Researcher: How does a nanobody grip a helical surface where glutamines and basic side chains mingle with hydrophobic ones? The target is a Sigma-70 family RNA polymerase sigma factor from Cytophagales.

Target: MSEQVKKIIGLTCDNYELAATNTVESIRCLSVAKASLHQEFVQLIARHQKLIHSLCSLYYPLPEDRKDLFQEIVLQLWKSYPAFNYQSKVTTWLYRVALNTVFARIRKEKARPKTGPLSEKTDQLPALDSERTENSATQELYRAISQLSDEDKAIILLHLDEHSNDEIAAMMNMSRTNISTRMSRIKNRLSKLFKKEML

Starting nanobody: QVQLQESGGGLVQPGGSLRLSCAASGRTSSSNAPSWFRQAPGKEREFVATAFEIGDYTFYADSVQGRFTVSRDNAKNTVYLQMNSLKPEDTAVYYCAIFETTGSGEEKDYWGQGTQVTVSS

Folding the sequences together gives this model.
């Protein structure tokens, strides 16, 4: 392998495999690719932390539980990131992994006996951790969302974050038709609950 | 818009310490993760450290692990980088950055102007 190819491989790892032998240049290129992958992952998480946090807050009102869930989501994303091949949007992949992690945790907790009595008063509904919600109409909307099923909460959260029904279907691993039907039912239910709460 | 301003750079001897600050103004959310990067002459910009707002988790590049500490003061919208046991290879321009996405999915990256750190005898 020439010195020119060695430098090109070090700069553009995508183009090295076809001509490369098992050389020092190949080893260095893999090291550069790994360092770049770590940096890309940190930027990706930093960029999307608001929605990930909203997802955690939707299901877990206690700060300690939100912290644990966020850490688990980041770990699962990191474990799967090297295999992500960009055949889908990075956001679709990100939220699919995050939602799978959330629902796996919820299923695990529902399978365990409940040990906490209601003496500490945790009967407040789950709420989005949104410091940007300041008025009573917005509070009543989030209160109505908290009454939805775990799946329907995720569907409406992703809708409010402006994802299309096709994107939500991919993130939730459901058909577009199923999402469309559920979305219509969710909006009707929220309309009734929101109108009742406002009156 | 978000504006970032780094400060605290300078000349220091090997083994010395510096503390960098990154003041952010115009931020609309406390959930953004500020991150530190650096660029040495003739090298690509590289990640140094970040402190995620959720869970107070910090992440460090291998080259600075155990020597650098990142922290945040949310009330002042400021992040800090405490750099101890400085080495000549830490010589670089240090940048802070905030990465955001709009509701339409458009990426918005905010970078400071950078502050020079020079470690030499």
């Amino acid at each position: 392998m020439s010195e020119q190819v060695k430098k090109i491989i070090g700069l553009t790892c995508d183009n090295y495999e076809l001509a490369a032998t098992n050389t020092v240049e190949s080893i260095r290129c893999l090291s550069v690719a790994k360092a770049s992958l770590h940096q890309e992952f940190v930027q990706l998480i930093a960029r999307h932390q608001k929605l990930i946090h909203s997802l955690c807050s939707l299901y877990y009102p206690l700060p300690e539980d939100r912290k644990d869930l966020f850490q688990e989501i980041v770990l699962q994303l990191w474990k799967s990131y090297p295999a992500f091949n960009y055949q889908s949007k990075v956001t679709t992949w990100l939220y699919r992994v995050a939602l799978n992690t959330v629902f796996a945790r919820i299923r695990k907790e529902k399978a365990r006996p409940k040990t906490g009595p209601l003496s500490e008063k945790t009967d407040q509904l789950p709420a989005l951790d949104s410091e940007r919600t300041e008025n009573s109409a917005t509070q009543e909307l989030y209160r109505a969302i908290s009454q939805l099923s775990d799946e329907d909460k995720a569907i409406i959260l992703l809708h409010l974050d402006e994802h299309s029904n096709d994107e939500i279907a991919a993130m939730m691993n459901m058909s577009r038709t199923n999402i469309s039907t559920r979305m219509s039912r969710i909006k009707n239910r929220l309309s009734k609950l929101f109108k009742k709460e406002m009156l | 818009q978000v504006q970032l301003q780094e400060s605290g750079g300078g000349l220091v001897q090997p083994g010395g310490s510096l503390r960098l600050s990154c003041a952010a103004s115009g931020r609309t959310s406390s959930s953004n993760a500020p991150s530190w990067f650096r660029q040495a002459p003739g090298k690509e910009r590289e990640f140094v450290a970040t402190a995620f707002e959720i869970g107070d988790y910090t992440f460090y590049a291998d080259s600075v692990q155990g020597r650098f500490t990142v922290s945040r003061d949310n009330a002042k919208n400021t992040v800090y980088l405490q750099m101890n046991s400085l080495k000549p290879e830490d010589t670089a321009v240090y940048y802070c950055a905030i990465f955001e996405t709009t509701g339409s999915g458009e990426e918005k990256d905010y970078w400071g102007q950078g502050t020079q750190v020079t470690v030499s005898s």

Modeller: It has to cover the nonpolar patches while satisfying the polar groups between them. Every structure and outcome here comes from computation, not measurement. Numbering is sequential along each chain, not by antibody convention.

Researcher: The nanobody's D109, in CDR3, forms a salt bridge with target R47. Is D109E predicted to make it stick better?

Modeller: Yes, predicted binding improves, and this becomes the baseline. The pose shifts: E109 hydrogen-bonds to target Q39, while binder I54 gains contacts with target Q49 and K50. The extra methylene may suit this new seating.

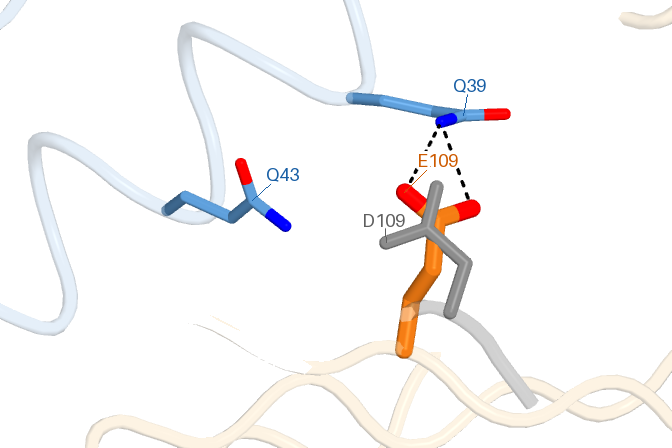
D109E near target Q39 and Q43, with the old binder laid onto the new pose, the old side chain gray, the new orange and target residues blue. The close-ups each come from a single predicted structure, whose polar contacts are dashed; only those that persist from model to model count as bonds in the text.

Researcher: Y57, in CDR2, hydrogen-bonds to target H53 and rests against R66, K67 and F70. Is Y57E worse than the baseline?

Modeller: Yes, far worse in the prediction, with no reliable placement. Despite the basic neighbours, a carboxylate is probably a poor cover for F70.

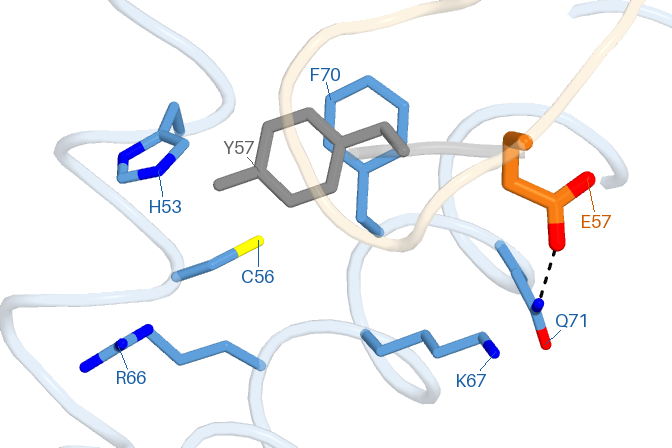
Y57E with target H53, R66, K67 and F70.

Researcher: S31, in CDR1, only grazes target Q49. Would you expect S31N to destabilise the complex?

Modeller: No, it is likely stabilised, so we keep N31. Its longer, amide-bearing side chain may help it reach Q49, with which it now forms a hydrogen bond. Binder E53 adds a backbone hydrogen bond there too.

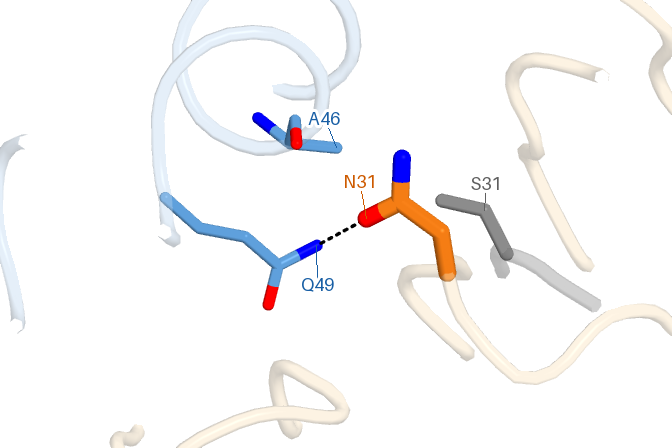
S31N with target A46 and Q49.

Researcher: Y57 still lies along target H53 and F70, and CDR3's E107 pairs with target R47. Does Y57R/E107Y bind more tightly?

Modeller: No, predicted binding is much weaker, and the pose is uncertain. Arginine beside target R66 and K67 could be repelled, but the salt bridge goes too, so neither change is isolated.

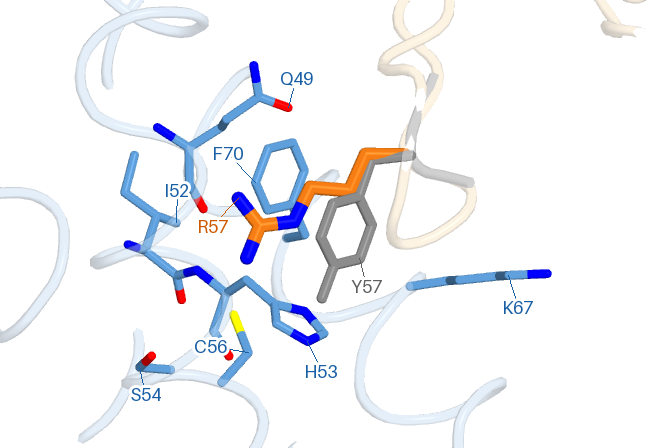
Y57R near target H53, K67 and F70, with the mutant laid onto the earlier pose.

Researcher: Characterise S35N/E53I. CDR1's S35 brushes target V42, and CDR2's E53 has that backbone bond to Q49.

Modeller: Strongly unfavourable in the model, which finds no convincing arrangement. Asparagine might crowd V42, or branched isoleucine might disturb the loop's shape.

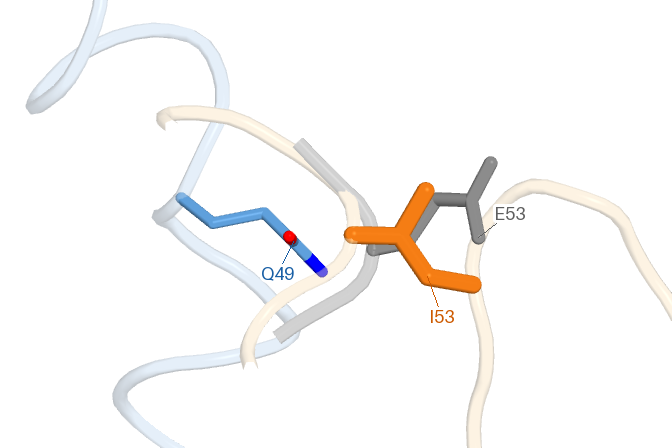
E53I near target Q49, with the mutant laid onto the earlier pose.

Researcher: In CDR2, I54 lies against target Q49, K50 and H53, and F59 against V74, L75 and W78. Verdict on I54L/F59S?

Modeller: Predicted to be highly detrimental, with no dependable pose. Stripping an aromatic ring from a hydrophobic patch is the likelier cause, though both changes arrive together.

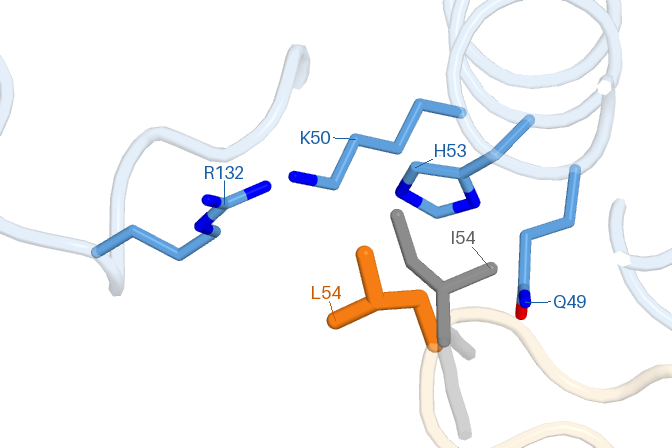
I54L near target Q49, K50 and H53, with the mutant laid onto the earlier pose.

Researcher: Does Y57V/G103S/K108Y help it stick? Y57 has the same partners; in CDR3, G103 makes no lasting contact and K108 skims target Q43.

Modeller: Yes, modelled binding improves, and all three enter the baseline. V57 sits against target F70 and Q71, and binder D56 and F59 gain target K67 and H38, respectively. Neither S103 nor Y108 holds a contact. Position 57 may prefer an uncharged side chain, but the credit cannot be divided.

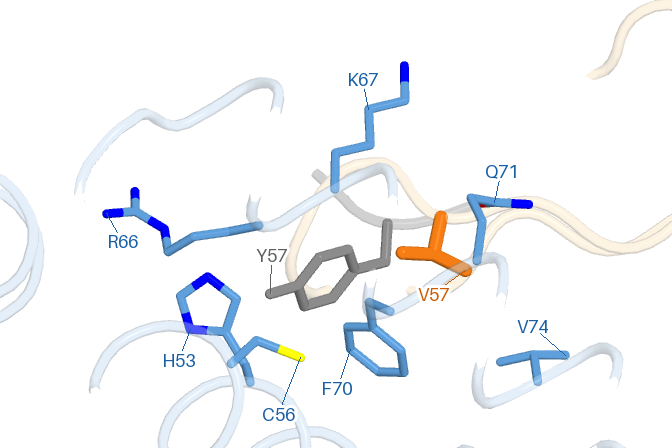
Y57V with target H53, K67, F70 and Q71.

Researcher: I54 meets target Q49, K50 and H53, CDR2's T58 makes a backbone hydrogen bond to Q71, and E109 bonds to Q39. Is I54G/T58N/E109Y worse?

Modeller: No, it is predicted to be equivalent, so the baseline stands. In a shifted pose, G54 loses contact, N58 keeps the backbone bond and Y109 leans on target Q39 and Q43. Binder E53 picks up target H53, perhaps compensating.

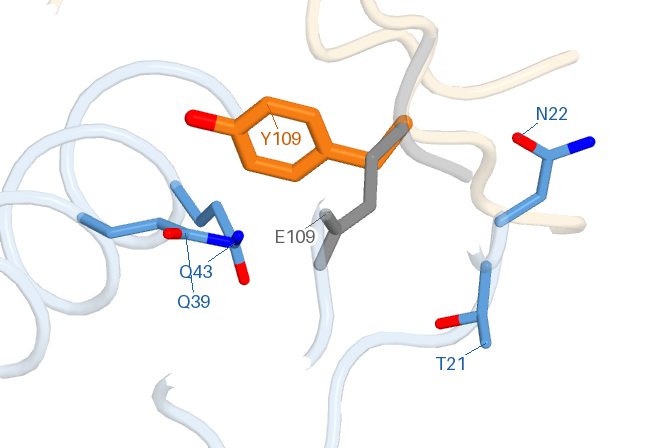
E109Y near target Q39 and Q43, with the old binder laid onto the new pose.

Researcher: CDR1's P34 has no persistent target contact, while I54 touches Q49, K50 and H53. Would you expect P34M/I54Y to destabilise the complex?

Modeller: No, it is likely stabilised, and both carry forward. Y54 keeps the same partners and its backbone bond to Q49, and M34 makes no stable contact. The contacts don't explain the gain; a broader ring or altered loop shape might.

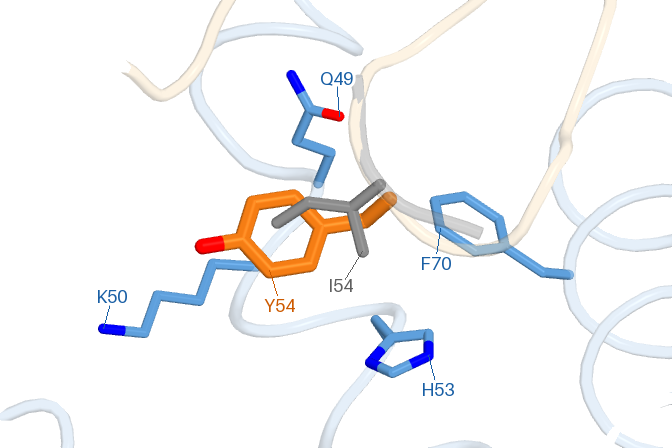
I54Y with target Q49, K50 and H53.

Researcher: E109 still hydrogen-bonds to target Q39. Does reverting with E109D tighten binding?

Modeller: No, predicted binding is essentially unchanged, and E109 stays. D109 bonds to target Q43 instead. Either glutamine apparently serves, so glutamate's earlier advantage seems to depend on context.

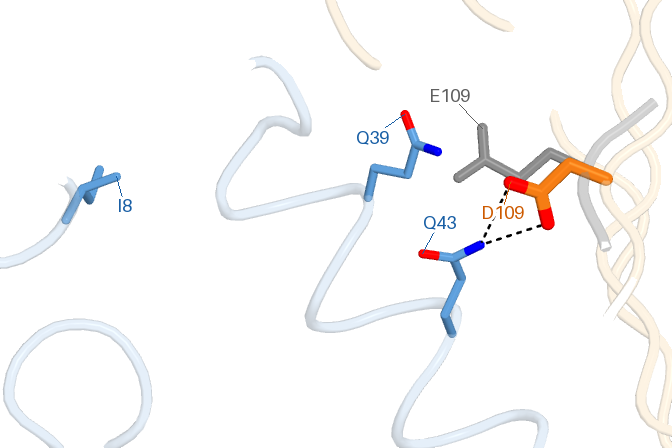
E109D with target Q39 and Q43.

Researcher: Characterise N31D/A33G/F52L. N31 and A33 now lightly touch the target around A46 and Q49, while CDR2's F52 covers V42, I45 and A46.

Modeller: Very unfavourable, as modelled. D31 and G33 remain marginal, the pose moves, and L52 meets target I45, Q49 and F70. Both position 52 and binder T50 lose target V42. Leucine may underfill the patch, though the CDR1 changes could contribute.

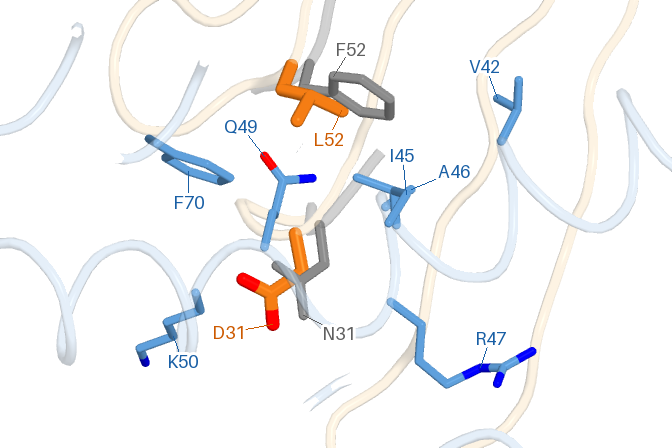
F52L and N31D with target V42, I45, A46, Q49 and F70.

Researcher: Y110, in CDR3, has no regular target partner. Verdict on Y110H?

Modeller: Neutral in the prediction, and not retained. Histidine finds no partner either, so the position probably contributes little.

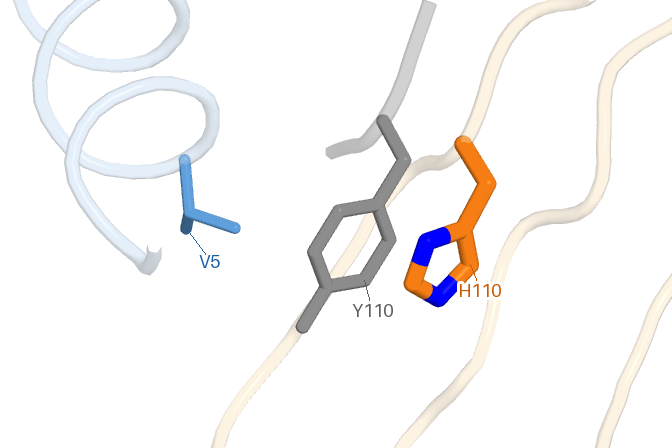
Y110H with target V5.

Researcher: Does E109Y alone, replacing the glutamate bonded to target Q39, make it stick better?

Modeller: No, computed binding stays roughly level, and so does the baseline. Y109 rests on target Q43 as the pose adjusts, and binder F99 trades target Q39 and V42 for A46. Packing seems able to replace the hydrogen bond.

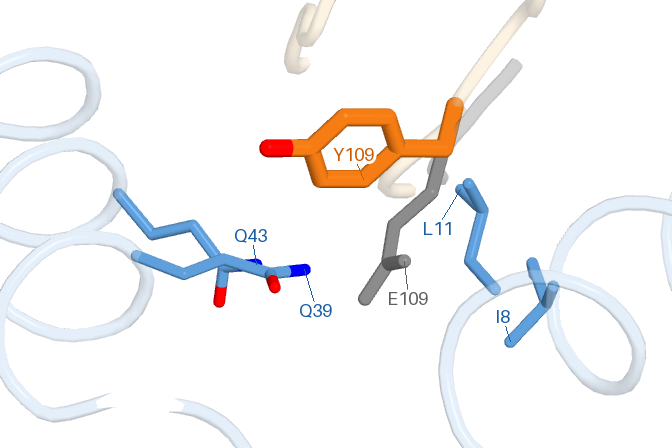
E109Y with target Q39 and Q43.

Researcher: Y54 lies against target Q49, K50 and H53, and E107 pairs with R47. Is Y54L/E107Y worse?

Modeller: No, the prediction is equivalent, and neither is adopted. L54 preserves those contacts, while Y107 hydrogen-bonds to target Q43. Tolerance here points towards F59S and Y57R in the earlier losses, although the background differs.

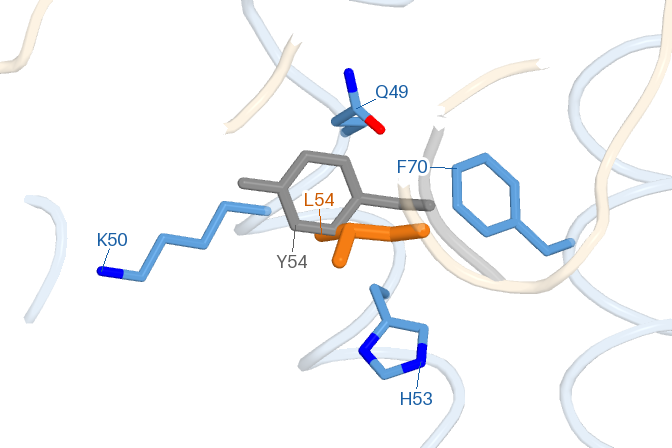
Y54L with target Q49, K50 and H53.

Researcher: A33 grazes target V42, A46 and Q49, E53's backbone bonds to Q49, and E109 bonds to Q39. Would you expect A33S/E53R/E109D to destabilise the complex?

Modeller: Yes, severely, and the predicted placement becomes unreliable. E109D alone is neutral, so suspicion falls on the other two. Arginine might be unwelcome near target K50.

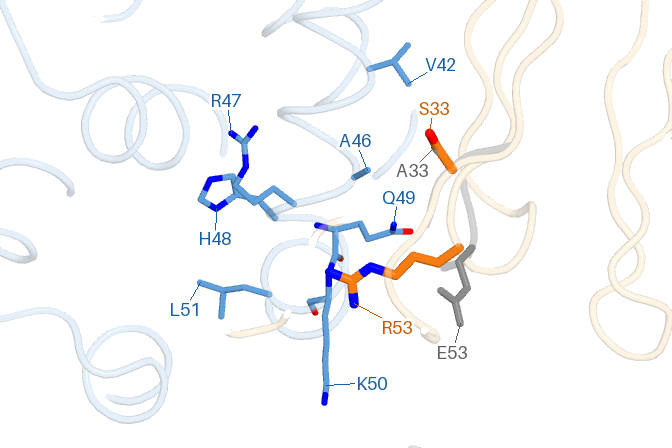
E53R and A33S near target A46, Q49 and K50, with the mutant laid onto the earlier pose.

Researcher: Which design comes out best?

Modeller: The one carrying S31N/P34M/I54Y/Y57V/G103S/K108Y/D109E, predicted to bind far better than the start, with a confidently modelled interface.

Final nanobody: QVQLQESGGGLVQPGGSLRLSCAASGRTSSNNAMSWFRQAPGKEREFVATAFEYGDVTFYADSVQGRFTVSRDNAKNTVYLQMNSLKPEDTAVYYCAIFETTSSGEEYEYWGQGTQVTVSS

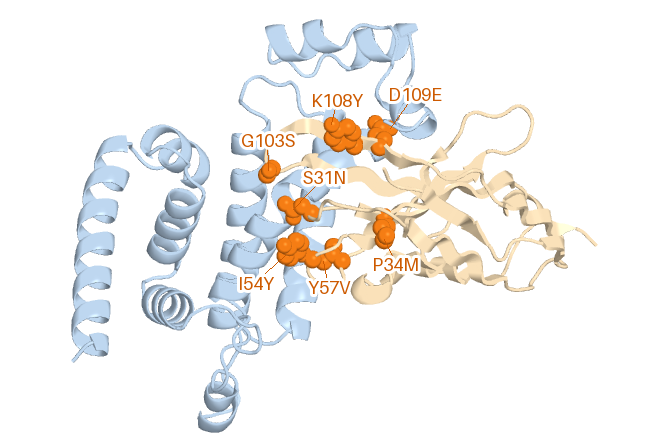
The final complex, target pale blue and binder pale orange, with side chains differing from the start as orange spheres.

Researcher: What does this target want from a binder?

Modeller: The predictions favour aromatic cover for its hydrophobic patches: binder F52 over target V42, I45 and A46, and F59 against H38, F41 and W78, supported by framework F37 and F47 and CDR3's F99. Target Q49 takes backbone hydrogen bonds from binder positions 32, 53 and 54, and Q71 one from 58. Uncharged valine suits 57, and tyrosine or leucine fits 54. Position 109 accepts either acid or tyrosine beside target Q39 and Q43, and the salt bridge from 107 appears replaceable.

They argue against charge at 57 and, more tentatively, against shrinking F52 or F59 or replacing E53, since those losses all involve several changes at once.